# Side-chain swaps in an antibody Fv against YebG

The target was the uncharacterized protein YebG from Escherichia coli O6:H1.

Target sequence: MAVEVKYVVIREGEEKMSFTSKKEADAYDKMLDTADLLDTWLTNSPVQMEDEQREALSLWLAEQKDVLSTILKTGKLPSPQVVGAESEEEDASHAA

Starting Fv, numbered sequentially along each chain (H: heavy, L: light, no prefix for target residues): VH: QVQLVQSGAEVKKPGSSVKVSCKASGYYFNFDNFNWVRQAPGQGLEYLGIIFPFNGETNYNEKFKGRVTITADKSTSTAYMELSSLRSEDTAVYYCARIILRLLKGKADELVWGQGTMVTVSS VL: DVVMTQSPLSLPVTLGQPASISCRSSQSVVNSKGKTNLYWFQQRPGQSPRRLIYQVSNLDSGVPDRFSGSGSGTDFTLKISRVEAEDVGVYYCMQKLNGIWTFGQGTKLEIK

In silico complex, binder last:
């Protein structure tokens, strides 16, 4: 016997994502909030982007925010298992 | 810019399985969802199910539960639909339909269809 | 199980005249946010389906404004104010309450 509980993230009346964990659903919803903020902020970029391209970049950056934060704070790429980095984490573990 | 390309036509015997692929290009794959819809010759549209590549969650039409498996491979931006225990009534064009997340308020998510994959089940 | 019933199933129309297609659901398709998950699709001969209308009455991007949707509860209508040659095809209503898509049987629109 199986009773499944699903937590659905809905925006503007449309289902965006479904989860079995409320914690994961809440985290995803916050990620979309972050992407919305990044998308709004990136409209100030001097680089020309179509709306769809800017939205895709914003979503990716929101998903990768810890990597982005590390780059900004330390001036270094993080571990190769997260992002392809070649310098400090480097030669022994070598994965890009 | 955005394309959704399905694998080629297949001819299958009853009792076998078929796996149809749907390769996505453009936009960021992980936040989209992929739906599968079929259409028997001369008939209407019938829904099979959905996958969310972000977390691998699926939801299947109860009619096909136990026979359909929908998967996604993030590294290749490809969704798959596998239908097992094939019967002649499974002869149809199988479409994938990609819903691309939009962030702009007031914009509907974009819906893109693959070209369809003809699956013929005959003895 | 939600059943979607379309009427008529065949719709011959004179070019330039209006067309109207009815869709009835066996139960309410209003979600917890008060939005009605009712959609209209067009399938031209030999082509993949195309969404025309989402959430009862909103035109999808690139859809001409001669298309309109209306309805509430369980009764919905797609209208074409002036049928053009390119409108030939099959029209489907669809609901996705609880995430599963349920299509009507389709209405074949032809120029007579």
């Amino acid at each position: 016997m199986a009773v499944e509980v699903k937590y659905v993230v809905i925006r503007e009346g449309e289902e965006k994502m479904s989860f079995t964990s409320k914690k994961e659903a809440d985290a995803y919803d916050k990620m979309l909030d972050t992407a919305d903020l990044l998308d709004t902020w990136l409209t100030n970029s001097p680089v020309q982007m179509e709306d769809e391209q800017r939205e895709a970049l914003s979503l990716w950056l929101a998903e990768q925010k810890d990597v982005l934060s590390t780059i900004l704070k330390t001036g270094k790429l993080p571990s190769p298992q997260v992002v392809g980095a070649e310098s400090e984490e480097e030669d022994a573990s070598h994965a890009a | 810019q955005v394309q959704l390309v399905q694998s080629g036509a297949e001819v299958k015997k009853p009792g076998s399985s078929v796996k149809v692929s749907c390769k996505a290009s453009g936009y960021y794959f992980n936040f989209d969802n992929f739906n599968w819809v079929r259409q028997a010759p001369g008939q209407g549209l019938e829904y099979l199910g959905i996958i969310f590549p972000f977390n691998g969650e699926t939801n299947y039409n109860e009619k096909f539960k136990g026979r359909v498996t929908i998967t996604a491979d993030k590294s290749t931006s490809t969704a798959y639909m596998e239908l097992s225990s094939l019967r002649s009534e499974d002869t149809a064009v199988y479409y994938c339909a990609r819903i691309i997340l939009r962030l702009l308020k007031g914009k509907a998510d974009e819906l893109v269809w693959g070209q369809g994959t003809m699956v013929t089940v005959s003895s | 199980d939600v059943v979607m019933t379309q009427s008529p199933l065949s719709l011959p129309v004179t070019l330039g005249q209006p067309a109207s297609i009815s869709c009835r659901s066996s139960q309410s398709v209003v979600n917890s946010k008060g939005k009605t998950n009712l959609y209209w699709f067009q399938q031209r001969p030999g082509q993949s389906p195309r969404r025309l209308i989402y959430q009862v009455s909103n035109l999808d991007s690139g859809v001409p404004d001669r298309f309109s949707g209306s309805g509430s509860g369980t009764d919905f209508t797609l209208k074409i104010s002036r049928v053009e040659a390119e409108d030939v095809g099959v029209y489907y209503c669809m609901q996705k309450l609880n995430g599963i898509w349920t299509f009507g049987q389709g209405t074949k629109l032809e120029i007579k």

All structures and effects here came from computation, and none was measured in an experiment.

## The acidic patches and the heavy-chain loops

The first mutant paired H:R102H with L:Q55H and was predicted to be looser than the starting design, which stayed the current lead. In CDR-H3, H:Arg102 had formed salt bridges with Glu52 and Glu55 on a target helix, whereas the shorter, mostly neutral histidine reached only Glu55. In CDR-L2, L:His55 kept a hydrogen bond to Glu14 but dropped those to the Glu12 and Gly13 backbone. Either loss could have mattered.

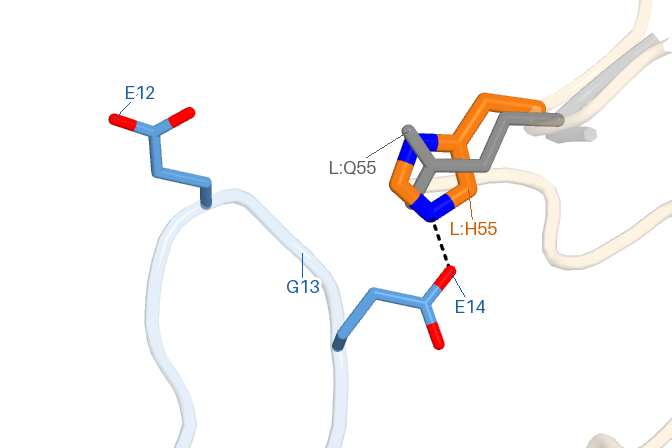
L:Q55H beside Glu12, Gly13 and Glu14, with the old side chain gray, the new one orange and target residues blue. In every panel, a dashed line is a polar contact in that particular model; some don't hold up in repeat predictions, and the text doesn't count them.

Modeling suggested that with H:N55R the binder retained about the same affinity. This CDR-H2 residue stayed against Phe19 and traded a hydrogen bond to the Ser18 backbone for a salt bridge with Glu24. Its neighbor H:Phe54 lost some packing, which may have offset any benefit, and the swap was not kept.

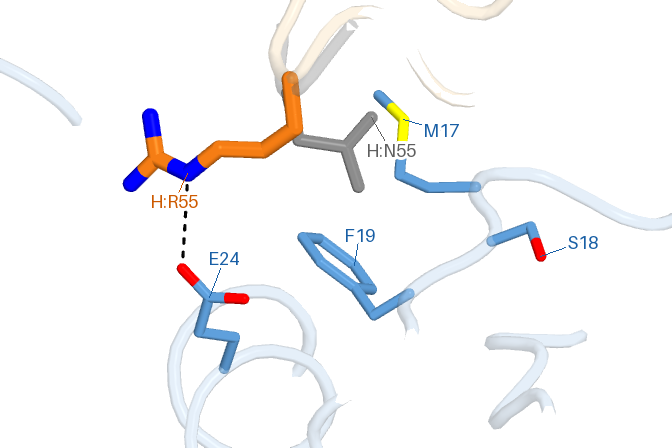
H:N55R with target residues Met17, Ser18, Phe19 and Glu24.

For H:F31V plus H:F54K, predicted binding was lower than for the current lead. H:Phe31 in CDR-H1 had rested on the target's Tyr28, Met31, Leu59 and Glu63, and H:Phe54 on Met17, Phe19, Tyr28 and Met31. Valine made no lasting contact, lysine formed a salt bridge with Glu63 instead, and the binder shifted on the target. Taking two rings off a largely hydrophobic surface probably cost more than one charge pair returned.

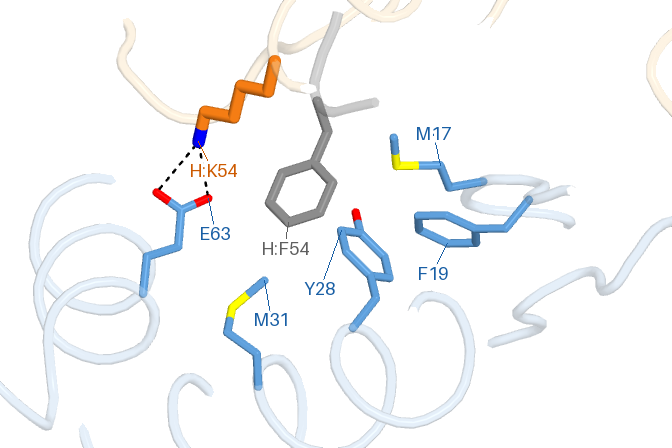
H:F54K with target residues Met17, Phe19, Tyr28, Met31 and Glu63.

The mutant carrying H:F54Y, H:L101V and H:G106K was predicted to bind worse than the current lead. The more polar tyrosine kept Met17 and Tyr28 and reached Glu63, but left Phe19 and Met31. In CDR-H3, H:Leu101 had packed against Lys16 and Leu59, while the shorter valine only grazed the target. H:Lys106 lost the backbone hydrogen bond that glycine had made to Glu12. All three swaps gave something up, so none could be singled out.

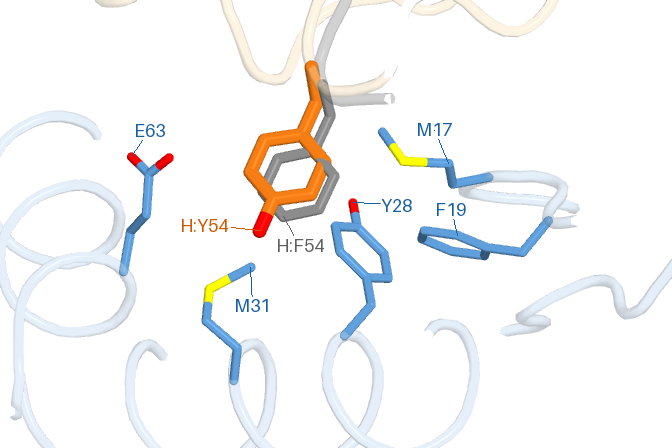
H:F54Y among the target's Met17, Phe19, Tyr28, Met31 and Glu63.

## The target's strands and the turn between them

With H:D109W and L:Q55K, the modeled interface was likely worse than the current lead's. Tryptophan lay against Glu15 and Lys16, but removed the salt bridge from H:Asp109 in CDR-H3 to Lys16. L:Lys55 paired with Glu14 and lost the bond to the Glu12 backbone. Elsewhere, H:Arg102 let go of Glu52, so the loss of two charge pairs was a plausible cause.

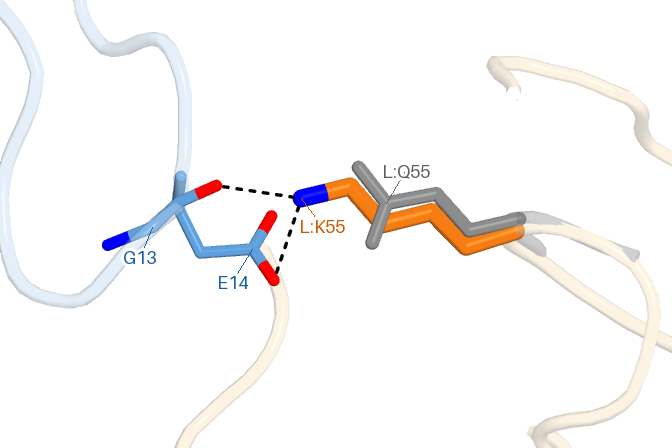
L:Q55K near Gly13 and Glu14, with the old binder laid onto the new pose.

Modeling flagged L:G99F as probably tighter than the current lead. Glycine at this CDR-L3 position had only brushed Glu15. Phenylalanine spread across Val8, Glu15, Lys16, Met17 and Ser18, and the backbones of both L:Phe99 and L:Asn98 hydrogen-bonded to Glu15. The ring apparently covered unused strand surface, where even charged side chains offer nonpolar stems to pack against. This mutant became the current lead.

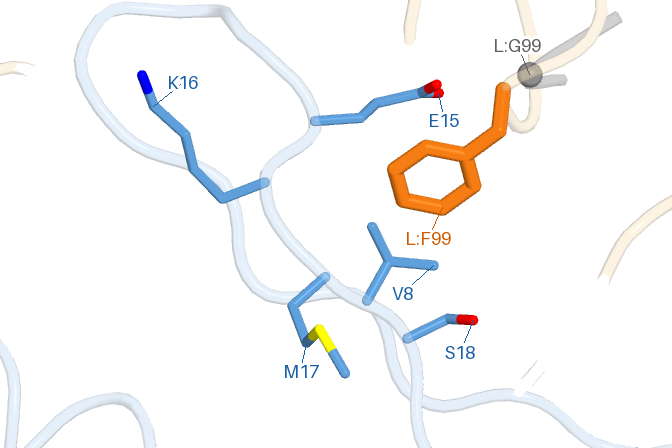
L:G99F with Val8 and the target stretch from Glu15 to Ser18.

After L:K33Q, modeling suggested essentially unchanged affinity. The CDR-L1 lysine had leaned on Ile10. Glutamine did too, and added hydrogen bonds to the backbone of Ile10, Glu12 and Gly13, while H:Gly106 lost its bond to Glu12. New hydrogen bonds often just replace bonds to water, which may explain the tie. The swap was left out.

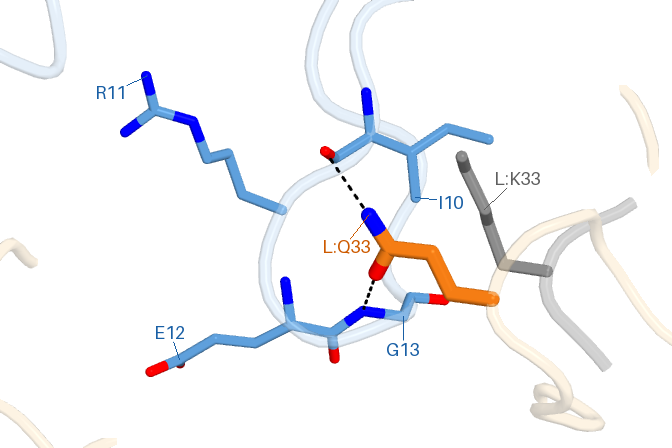
L:K33Q alongside Ile10, Arg11, Glu12 and Gly13.

For H:F52W with H:R102N, computed binding was lower. In CDR-H2, tryptophan kept the phenylalanine's contact with Met17, touched Ser18 and hydrogen-bonded to the Lys16 backbone. H:Asn102, however, gave up the salt bridges to Glu52 and Glu55, and the flanking leucines lost contact with Leu59 and Ala35. Removing the arginine looked the likelier cause, though that swap was never made alone.

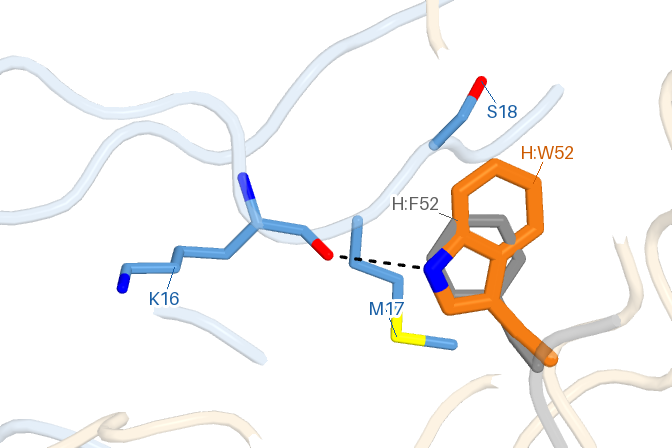
H:F52W next to Lys16, Met17 and Ser18.

The mutant combining H:F52M, L:N37Q and L:N98L was predicted to bind better, and it became the current lead. The direct contacts did little to explain why. H:Met52 still sat on Met17, L:Gln37 still bonded to the Gly13 backbone, and L:Leu98 lost a backbone bond to Glu15 while only skimming Val8. Nearby, H:Asn33 gained a hydrogen bond to the Lys16 backbone and L:Asn31 gained one to Glu15, so the loops may have settled more favorably.

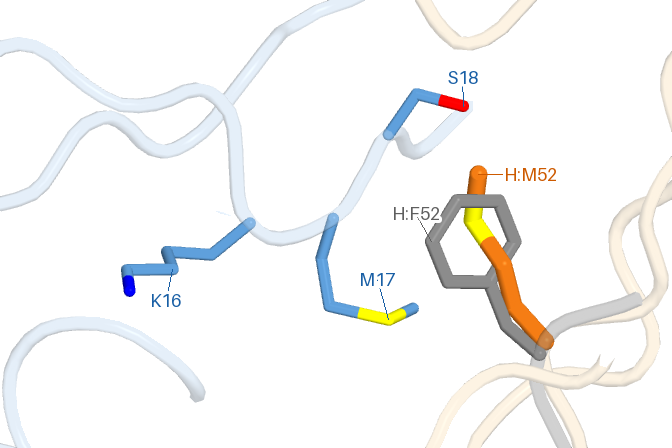
H:F52M with target residues Lys16, Met17 and Ser18.

With H:M52W alone, the predicted interface was likely equal to the current lead's, and methionine stayed. Tryptophan kept the Met17 contact and bonded to the Lys16 backbone, but H:Asn33 and H:Asn55 lost their bonds to that same strand. The position seemed to tolerate a bulky ring without profiting from it.

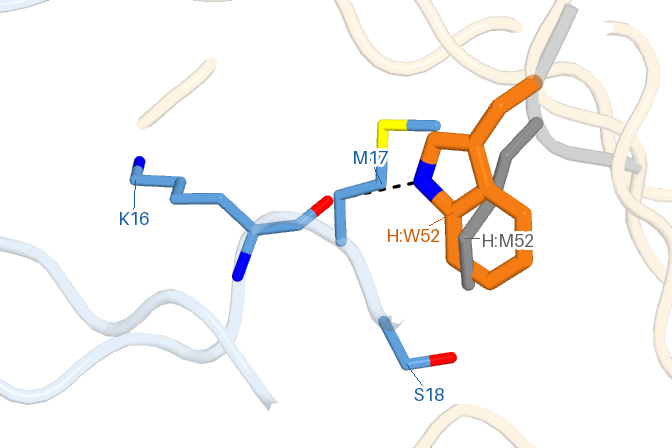
H:M52W beside the target's Lys16, Met17 and Ser18.

## The helical face and the interface rim

The mutant with H:M52W, H:E57V and H:L103R was predicted to be far looser than the current lead. Tryptophan had been neutral alone, which pointed toward the other swaps. H:Val57 lost the glutamate's salt bridge with Lys6. H:Leu103 had nestled against Ala35, Asp39, Glu55 and Leu59, and arginine kept part of that packing while adding hydrogen bonds and a salt bridge to Asp36. Those gains may not have paid for burying a charge in a leucine's place.

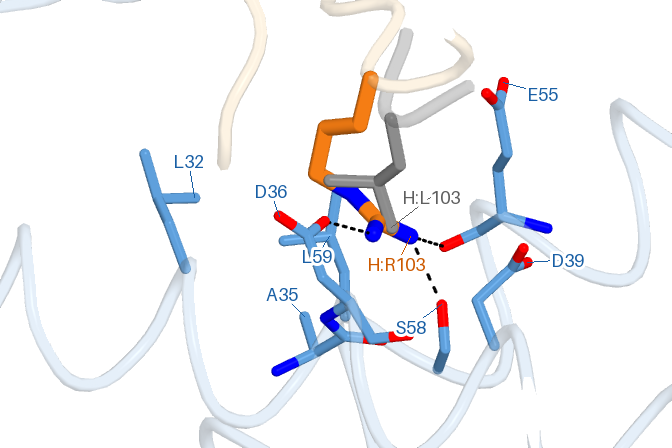
H:L103R among Leu32, Ala35, Asp36, Asp39, Glu55, Ser58 and Leu59.

Modeling suggested that the binder held its affinity after L:K35E, L:Q55R and L:L98V. L:Glu35 stayed on Gly13 and added a bond to its backbone, L:Arg55 turned the Glu14 hydrogen bond into a salt bridge, and the L:Val98 backbone bonded to Glu15. Meanwhile H:Phe31 lost contact with the target's Tyr28 and Leu32, possibly canceling those gains. None of the swaps was carried forward.

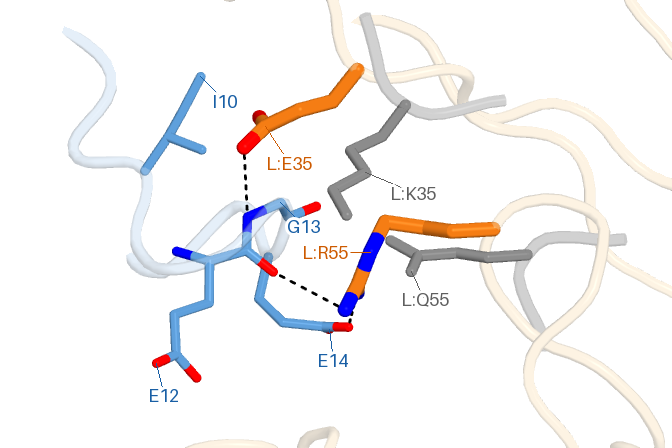
L:Q55R and L:K35E around Ile10, Glu12, Gly13 and Glu14.

For H:N30T, H:L111D and L:K33E, expected binding was steady, and the current lead stood. H:Thr30 hardly reached Glu63, like the asparagine before it, and neither H:Leu111 nor H:Asp111 had a lasting target contact. L:Glu33 kept Ile10 but lost Gly13. These positions appeared too peripheral for even a charge change to matter much.

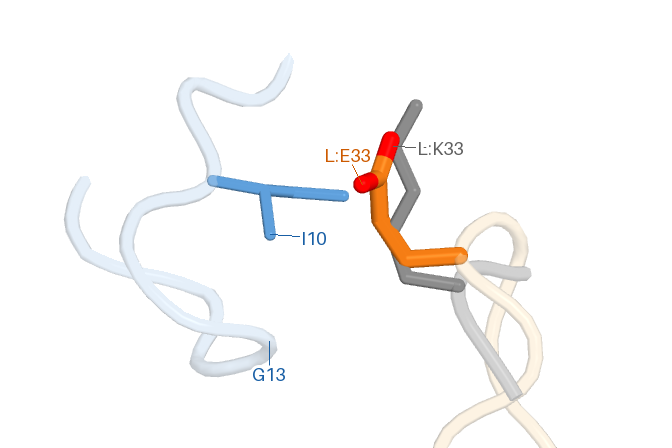
L:K33E near Ile10 and Gly13.

The mutant with H:Y28N and H:L104Q was expected to bind slightly better, and it became the current lead. In CDR-H1, H:Tyr28 had touched Ala56, Trp60 and Glu63, whereas asparagine kept only Ala56 and bonded to its backbone. H:Gln104 retained the leucine's backbone bond to Glu55 and added packing and a hydrogen bond with Asp51. An amide plausibly suited that acidic spot, but the small gain could have come from either swap.

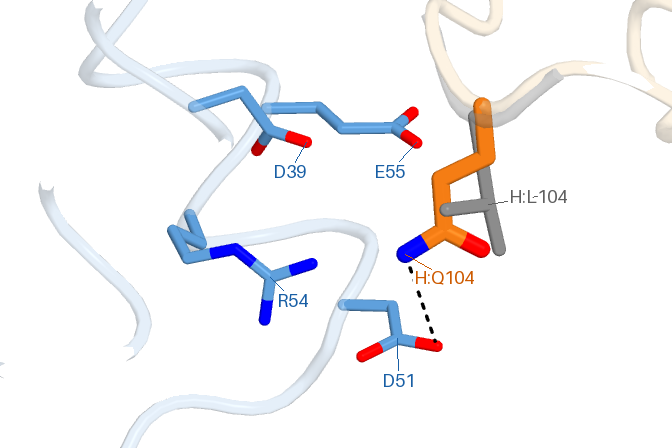
H:L104Q with Asp39, Asp51, Arg54 and Glu55.

## The interface as a whole

That mutant was the best overall and was predicted to bind far better than the start. It carried L:G99F, H:F52M, L:N37Q, L:N98L, H:Y28N and H:L104Q.

Its sequence: VH: QVQLVQSGAEVKKPGSSVKVSCKASGYNFNFDNFNWVRQAPGQGLEYLGIIMPFNGETNYNEKFKGRVTITADKSTSTAYMELSSLRSEDTAVYYCARIILRLQKGKADELVWGQGTMVTVSS VL: DVVMTQSPLSLPVTLGQPASISCRSSQSVVNSKGKTQLYWFQQRPGQSPRRLIYQVSNLDSGVPDRFSGSGSGTDFTLKISRVEAEDVGVYYCMQKLLFIWTFGQGTKLEIK

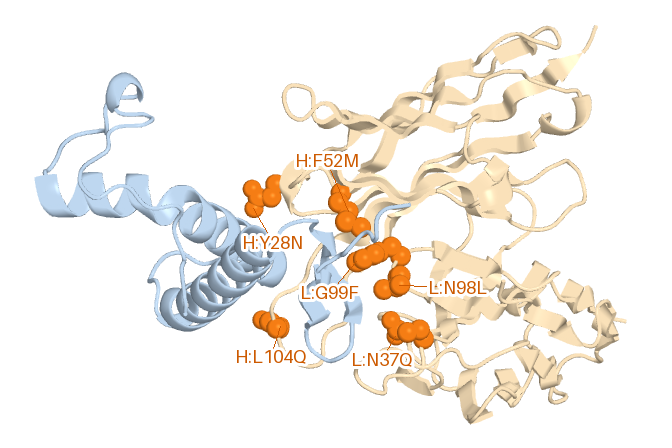
The whole final complex, with the target pale blue, the binder pale orange and side chains that differ from the start as orange spheres.

The predictions favored hydrophobic packing on YebG's strands and helices, bordered by matched charges. The clearest gain was an aromatic ring, L:Phe99, over Val8 and the strand from Glu15 to Ser18. Evidence from combined swaps favored keeping H:Phe31 and H:Phe54 around Met31, and H:Leu101 and H:Leu103 against Leu59. It also supported a positive H:Arg102 facing Glu52 and Glu55, acidic H:Asp109 and H:Glu57 facing Lys16 and Lys6, and more weakly a polar H:Gln104 beside Asp51.

The swaps to avoid were those that shrank the hydrophobic anchors, made them polar or charged, or broke those salt bridges. Extra polar contacts around the Glu12 and Gly13 turn brought no predicted gain in binding.